Client: A glutamine on one target helix meets both the loops and the framework of my starting nanobody. The target is DNA-binding protein Mlab_1482 from Methanocorpusculum labreanum.

Target sequence: MGDDELAEIRRQRMMQMQQQQMAEQDQIQRQQQMQAQIQSVLMQVMEPEARERLNTIRLTKPEFAASVEQQIVSLAQSGRLRQKITDEQLRQLLTQIVPQKKEFNIRRVG

Starting nanobody: EVQVVESGGGLVQPGGSLRLSCAASGFTFSDDNNVLAWYRQAPGNQHERVAIIALLGFILYPDSVKGRFTISRDNAKNTGYLQMNSLKSEDTAVYYCARRRVGSGDELGPYYWGQGTQVTVSS

In silico complex, binder last:
Amino acid sequence: MGDDELAEIRRQRMMQMQQQQMAEQDQIQRQQQMQAQIQSVLMQVMEPEARERLNTIRLTKPEFAASVEQQIVSLAQSGRLRQKITDEQLRQLLTQIVPQKKEFNIRRVG
Amino acid sequence: EVQVVESGGGLVQPGGSLRLSCAASGFTFSDDNNVLAWYRQAPGNQHERVAIIALLGFILYPDSVKGRFTISRDNAKNTGYLQMNSLKSEDTAVYYCARRRVGSGDELGPYYWGQGTQVTVSS
């Protein structure tokens, strides 16, 4: 195994590392573009106070906040949002969608 | 007076489909202050929420039915629906359509629901 084979192995490894680094950069850029698009939609369909409440929730429950954000984007894309989401509406929504740990007040009426 | 009537239940084989309907009177479904939900109860179990259209039209499903059940509504007909696909024996239960008015602030109103409709999934 001569010096040419060792040099080729090093070139191949270097090229492989460059390809991995470029792929990681591409993934980061796509994620940043997706996040910017999500935030742009949220700014169009949420009042500032509602966005701040969701940002505060993201600090402690990032997966839950992301789930809410994705549904807001979906609603905006379907054309179902006629006006910006207010902070009051967001608070009421959160009380309805917080995971049910107990089933209280489920009873027949009438 | 508020009334809710569920229909569309029946006997179906595993893998089959059913579409439940929820006719309501005495109130109108809207995106603002009203919630439409489907609950089920099998013998010996507590009620389980299997679908909800919440305020603003948010839709949620528990993992047990996600991808198989689809909740929808037709506001012009004041009617809600639950499309159930790929049914399993575990889905056997009485299904209830429930409506809840969201009160001022964080206060939740009572659910209004009917007698339910039986869904039985067996081979």

Consultant: That is target Q96. Every structure and change in binding here is a prediction, not a measurement. Numbering is sequential rather than by antibody convention, and residues are the binder's unless marked as the target's. The parent is the best design so far.

Client: Say whether L60Y raises binding.

Consultant: It does, by prediction. In CDR2, leucine touches target I97, while tyrosine also reaches target F64. The larger ring probably covers this hydrophobic patch better. This design becomes the parent.

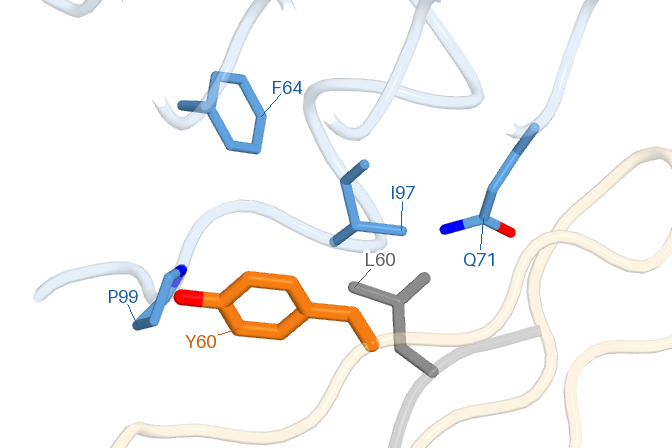
L60Y by target F64 and I97, with the old side chain gray, the new orange and target residues blue. Each close-up shows one of several predicted models, with close polar atoms joined by dashes; the description keeps to bonds found in a majority of the models.

Client: Claim: V35T/F58I/D106G binds better than the parent. Agree or disagree?

Consultant: Agree; predicted binding is far better. In CDR1, threonine adds a hydroxyl that hydrogen-bonds to target Q96. The smaller I58 keeps target Q71 and L93 but gives up target V68, I72 and L75, while G106 in CDR3 only grazes the surface. No mutation can take sole credit, and all carry forward.

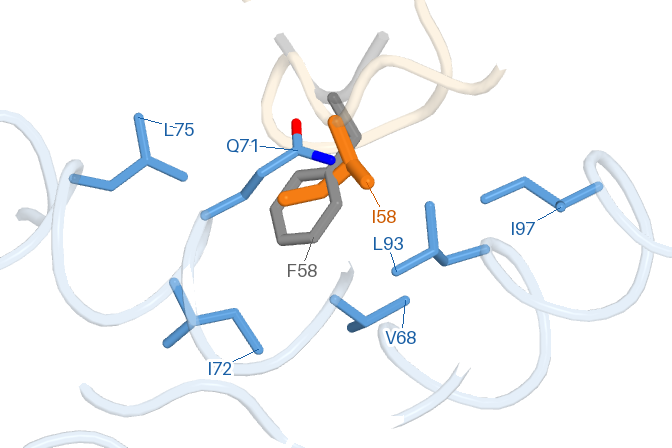
F58I among target Q71, L75 and L93.

Client: Gain, loss or no change from D31E/T35L/L55T/P110Y?

Consultant: No predicted change, though the pose shifts. E31 keeps the salt bridge to target R80, and T55 the backbone hydrogen bond to target Q96. L35 trades its hydrogen bond for packing, and Y110 reaches target V109, without net benefit.

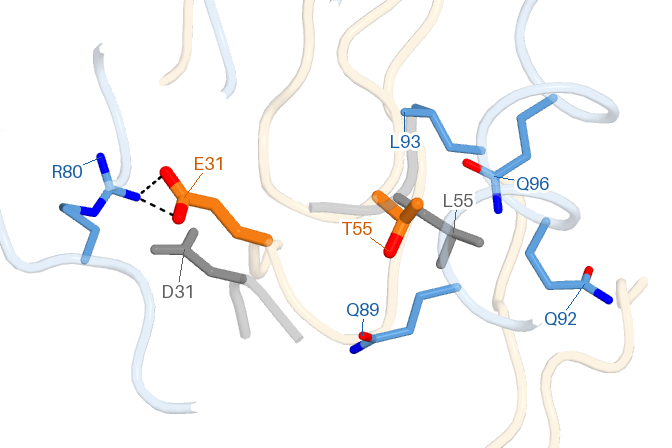
L55T and D31E with target R80, L93 and Q96.

Client: Does I52N/A54Q/I58D/Y60L reduce the binder's hold?

Consultant: Yes, the predicted hold is far weaker, with no reliable pose. In the parent, these CDR2 residues cover target F64, Q71, L93, Q96 and I97. Putting polar groups and a charge against that largely hydrophobic surface is probably costly.

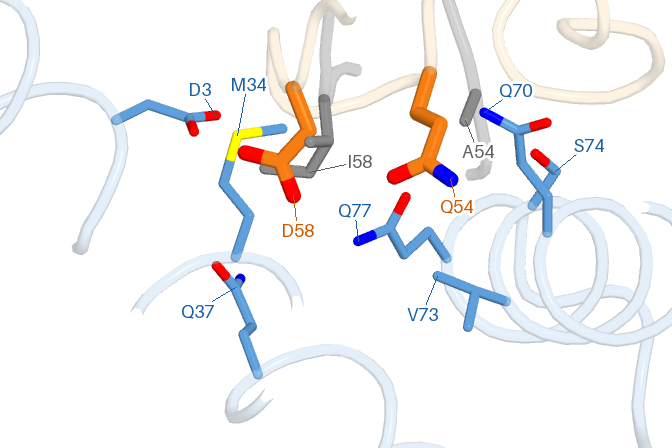
I58D and A54Q near target Q70, V73 and S74, with the old binder laid onto the new pose.

Client: Say whether A54L/I58M/Y112E raises binding.

Consultant: It doesn't; predicted binding falls sharply, and the pose is uncertain. A54 sits against target Q96 and I97, where leucine may not fit. However, I58 and Y112 also make contacts in the parent, so the blame cannot be assigned.

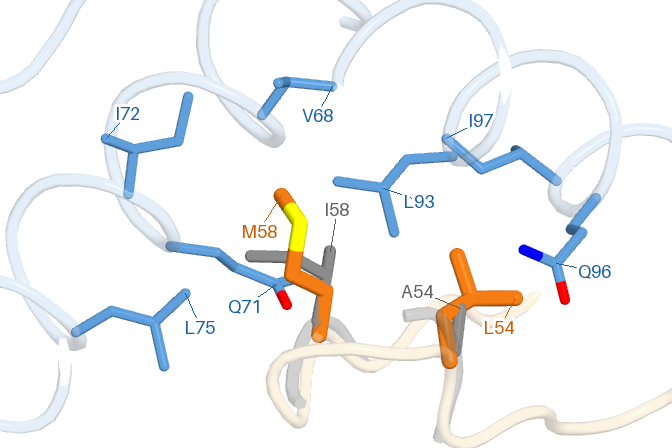
I58M and A54L by target L93, Q96 and I97.

Client: Claim: Y112H beats the parent. Agree?

Consultant: Disagree; the prediction is about equal. This CDR3 tyrosine rests on target R107 and V109, whereas histidine makes no lasting contact, so that packing seems to contribute little.

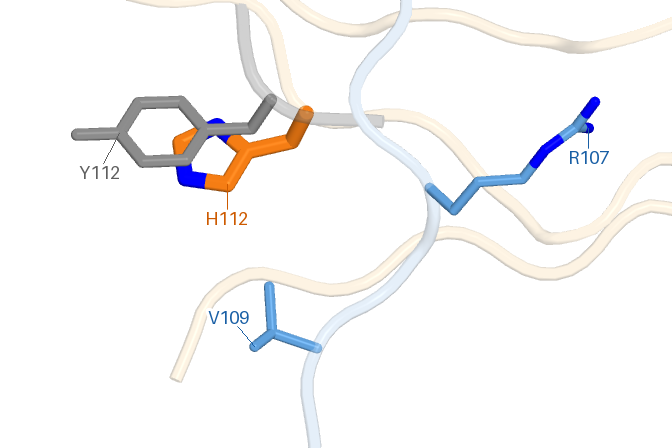
Y112H beside target R107 and V109.

Client: Gain, loss or no change from L56F/I59T/E107R?

Consultant: No change is predicted. F56 keeps target I85 and adds target Q89, T59 retains the backbone hydrogen bond to target Q71, and R107 brushes target Q92. CDR1 loses polar contacts, possibly offsetting the added packing.

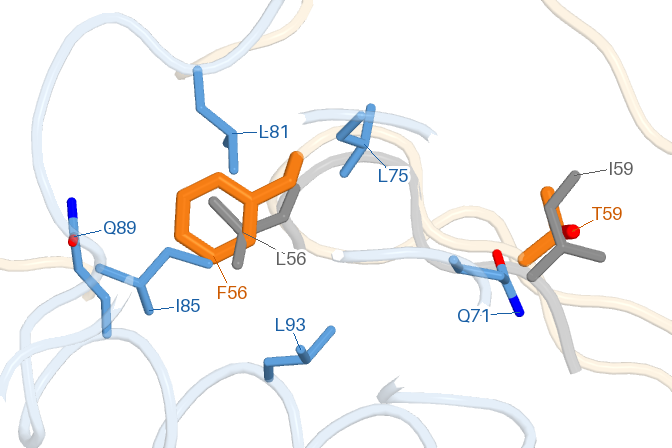
L56F and I59T with target Q71, I85 and Q89.

Client: Does Y111W weaken the hold?

Consultant: No, the modelled hold is unaffected. Tyrosine only skims the target's tail, while tryptophan lies against target E103 and I106. More contact there is evidently not enough.

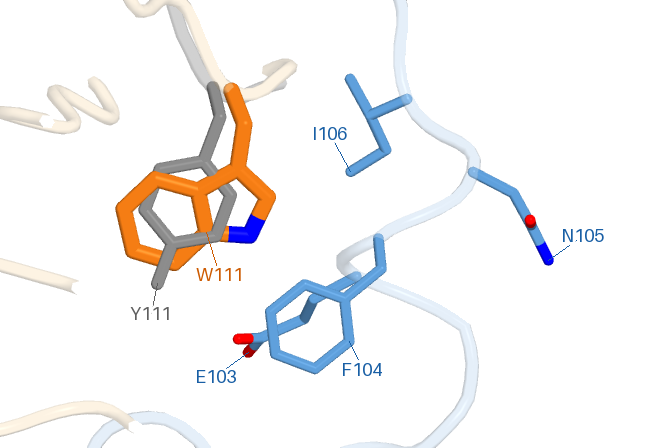
Y111W by target E103 and I106.

Client: Say whether L108E raises binding.

Consultant: It doesn't; predicted binding is flat. This CDR3 leucine leans on target Q96, whereas glutamate hardly reaches target T95. New packing by I52 and Y60 may compensate.

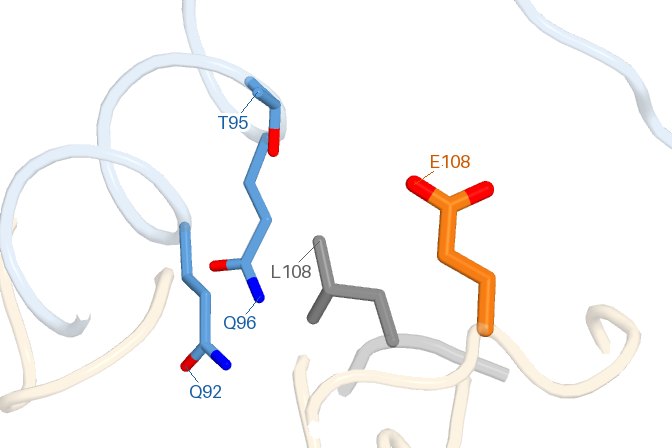
L108E near target T95 and Q96.

Client: Claim: D31Y/I59H/Y111R is the better binder. Agree?

Consultant: Disagree; it is predicted to bind slightly worse. Y31 loses the salt bridge to target R80, while H59 keeps its backbone hydrogen bond. R111 and R49 now lie near target K102, so repulsion between positive charges may contribute.

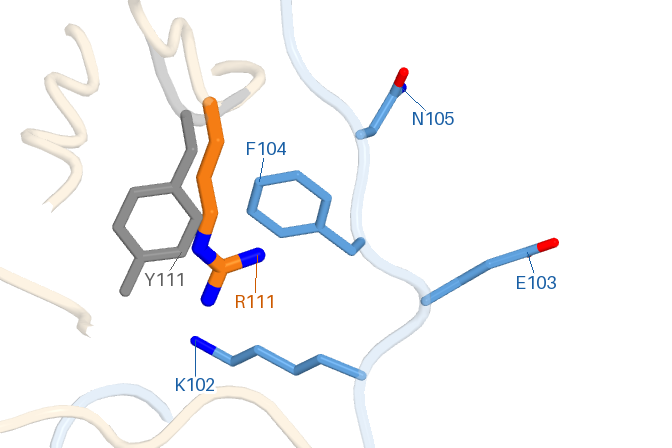
Y111R beside target K102 and E103.

Client: Gain, loss or no change from T35Q/I58L/Y60L?

Consultant: A large predicted loss, without a trustworthy pose. Y60L removes the ring that reaches target F64, undoing an earlier gain. The longer Q35 and differently branched L58 may also fit poorly, but their effects cannot be separated.

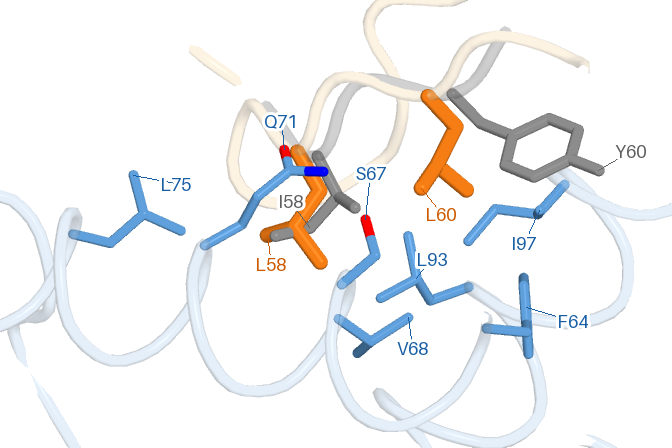
I58L and Y60L with target F64, L93 and I97.

Client: Does L55I/L56V/R100K reduce the hold?

Consultant: Yes, the computed hold is reduced. I55 keeps the backbone hydrogen bond to target Q96, and position 100 has no stable contact either way. The shorter V56 loses target I85, a plausible cause, though CDR1 contacts also disappear.

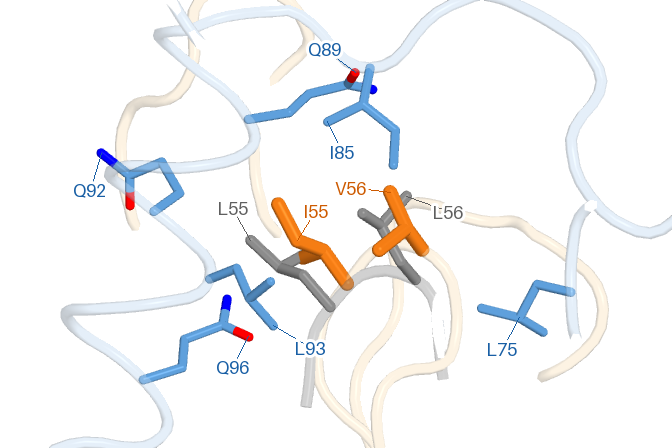
L55I and L56V by target I85, L93 and Q96.

Client: Say whether R100Y raises binding.

Consultant: It doesn't; it slightly lowers predicted binding. Arginine has no lasting target contact, and tyrosine merely grazes target Q96. T35 loses its hydrogen bond there, but so do some neutral designs, leaving the dip unexplained.

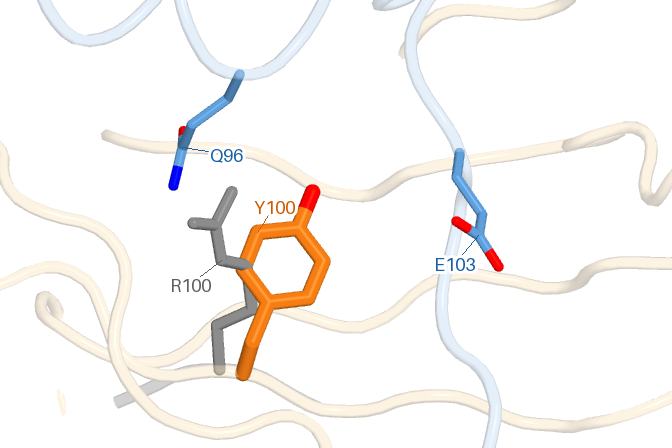
R100Y near target Q96 and E103.

Client: Claim: T35V/L56F/I59T improves on the parent. Agree?

Consultant: Disagree; expected binding is about equal. In a shifted pose, F56 spreads over target L81, I85 and Q89, and T59 adds a side-chain hydrogen bond to target Q71. V35 gives up the one to target Q96, perhaps an even trade.

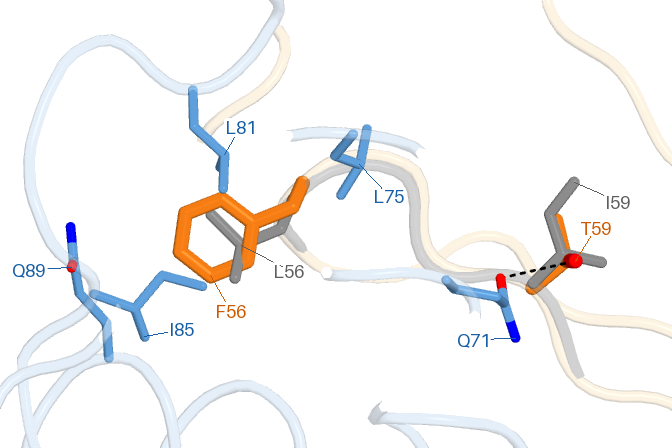
L56F and I59T with target Q71, L81 and I85.

Client: Gain, loss or no change from T35V/S104P/G106D?

Consultant: No change, as modelled. V35 loses the hydrogen bond to target Q96, position 104 stays off the target, and the D106 backbone bonds to target Q92. Reverting both 35 and 106 without cost hints that F58I drives the earlier large gain, though S104P clouds the comparison.

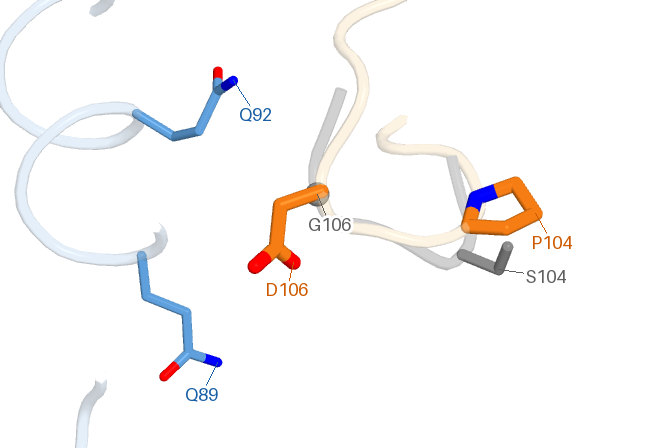
G106D and S104P near target Q89 and Q92.

Client: Does L56F/I59T/V102L/Y111E weaken the hold?

Consultant: No, the predicted hold becomes slightly firmer, making this the parent. F56 adds target Q89, T59 adds a hydrogen bond to target Q71, and L102 reaches target Q96, which the parent's valine does not steadily touch. E111 remains peripheral. Earlier designs containing L56F/I59T are flat, so the CDR3 mutations may tip the balance.

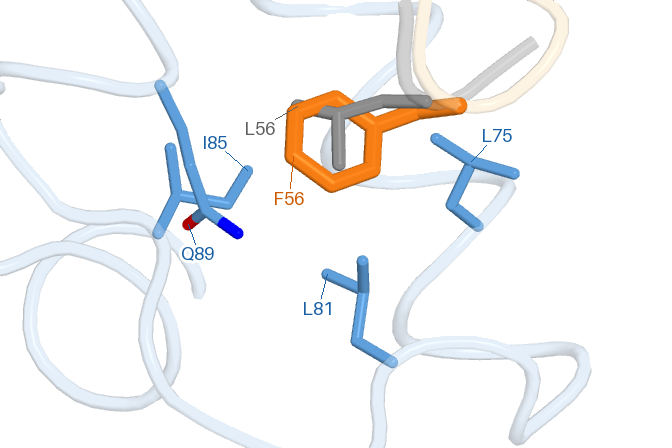
L56F beside target I85 and Q89.

Client: Say whether L108S raises binding.

Consultant: It doesn't; predicted binding drops. Leucine now covers target T95 and Q96, and the small, polar serine holds neither. Since glutamate is tolerated in the previous parent, either length matters or this parent depends more on leucine.

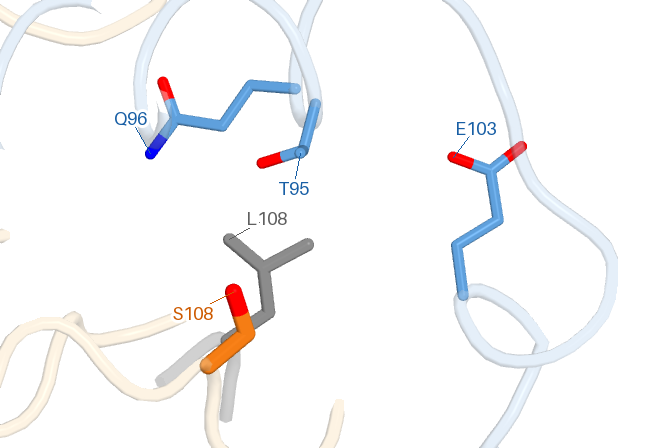
L108S by target T95 and Q96.

Client: Claim: Y60S/R100K/G106S/E111Y binds better. Agree?

Consultant: Disagree; it is predicted to bind worse. Y111 gains packing and backbone hydrogen bonds along the target's tail, and contacts at 100 and 106 hardly change. S60 loses target F64, which probably outweighs those gains.

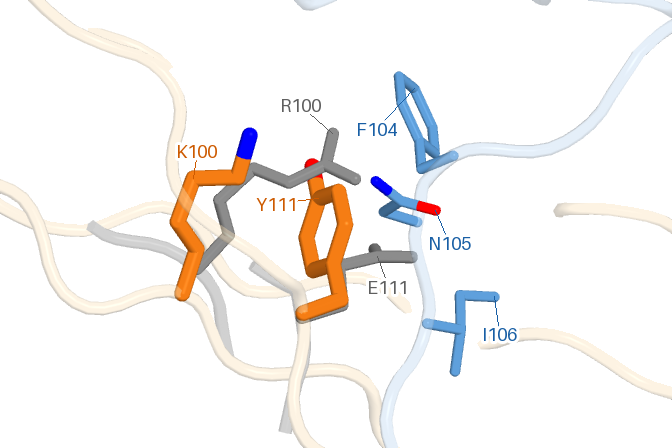
E111Y and R100K with target F104, N105 and I106.

Client: Which design is best overall?

Consultant: The one carrying V35T/L56F/F58I/I59T/L60Y/V102L/D106G/Y111E. It is predicted to bind far better than the start, with moderate confidence in its interface.

Its sequence: EVQVVESGGGLVQPGGSLRLSCAASGFTFSDDNNTLAWYRQAPGNQHERVAIIALFGITYYPDSVKGRFTISRDNAKNTGYLQMNSLKSEDTAVYYCARRRLGSGGELGPEYWGQGTQVTVSS

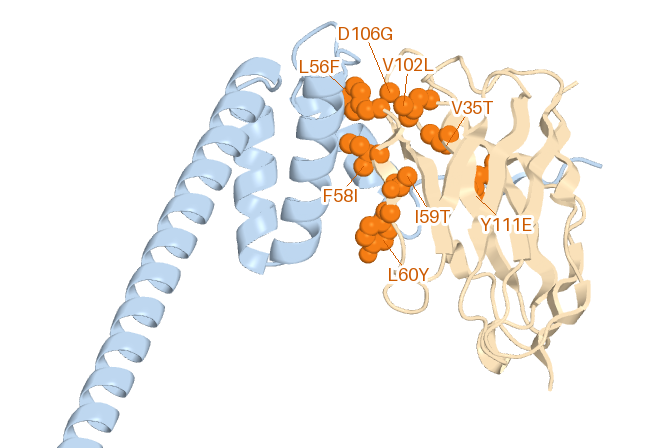
The final complex, with the target pale blue, the binder pale orange and mutated side chains as orange spheres.

Client: What does this target want from a binder?

Consultant: The predictions favor a CDR2 fitted to the target's hydrophobic helical surface. Tyrosine at 60, against target F64 and I97, has the clearest support. Combined mutations suggest isoleucine at 58 against target L93, a small residue at 54, and leucine or phenylalanine at 56 against target I85. Positions 55 and 59 hydrogen-bond through their backbones to target Q96 and Q71 and allow more variety. Around target Q96, the predictions favor threonine or an aliphatic residue at 35, leucine at 108 and perhaps leucine at 102, with framework R49 bonding to the target backbone.

They disfavor polar or charged replacements across 52, 54 and 58, shrinking 56, 60 or 108, and possibly positive charge near target K102. Extra contacts with the target's tail show no clear benefit, and the CDR1 salt bridges appear dispensable.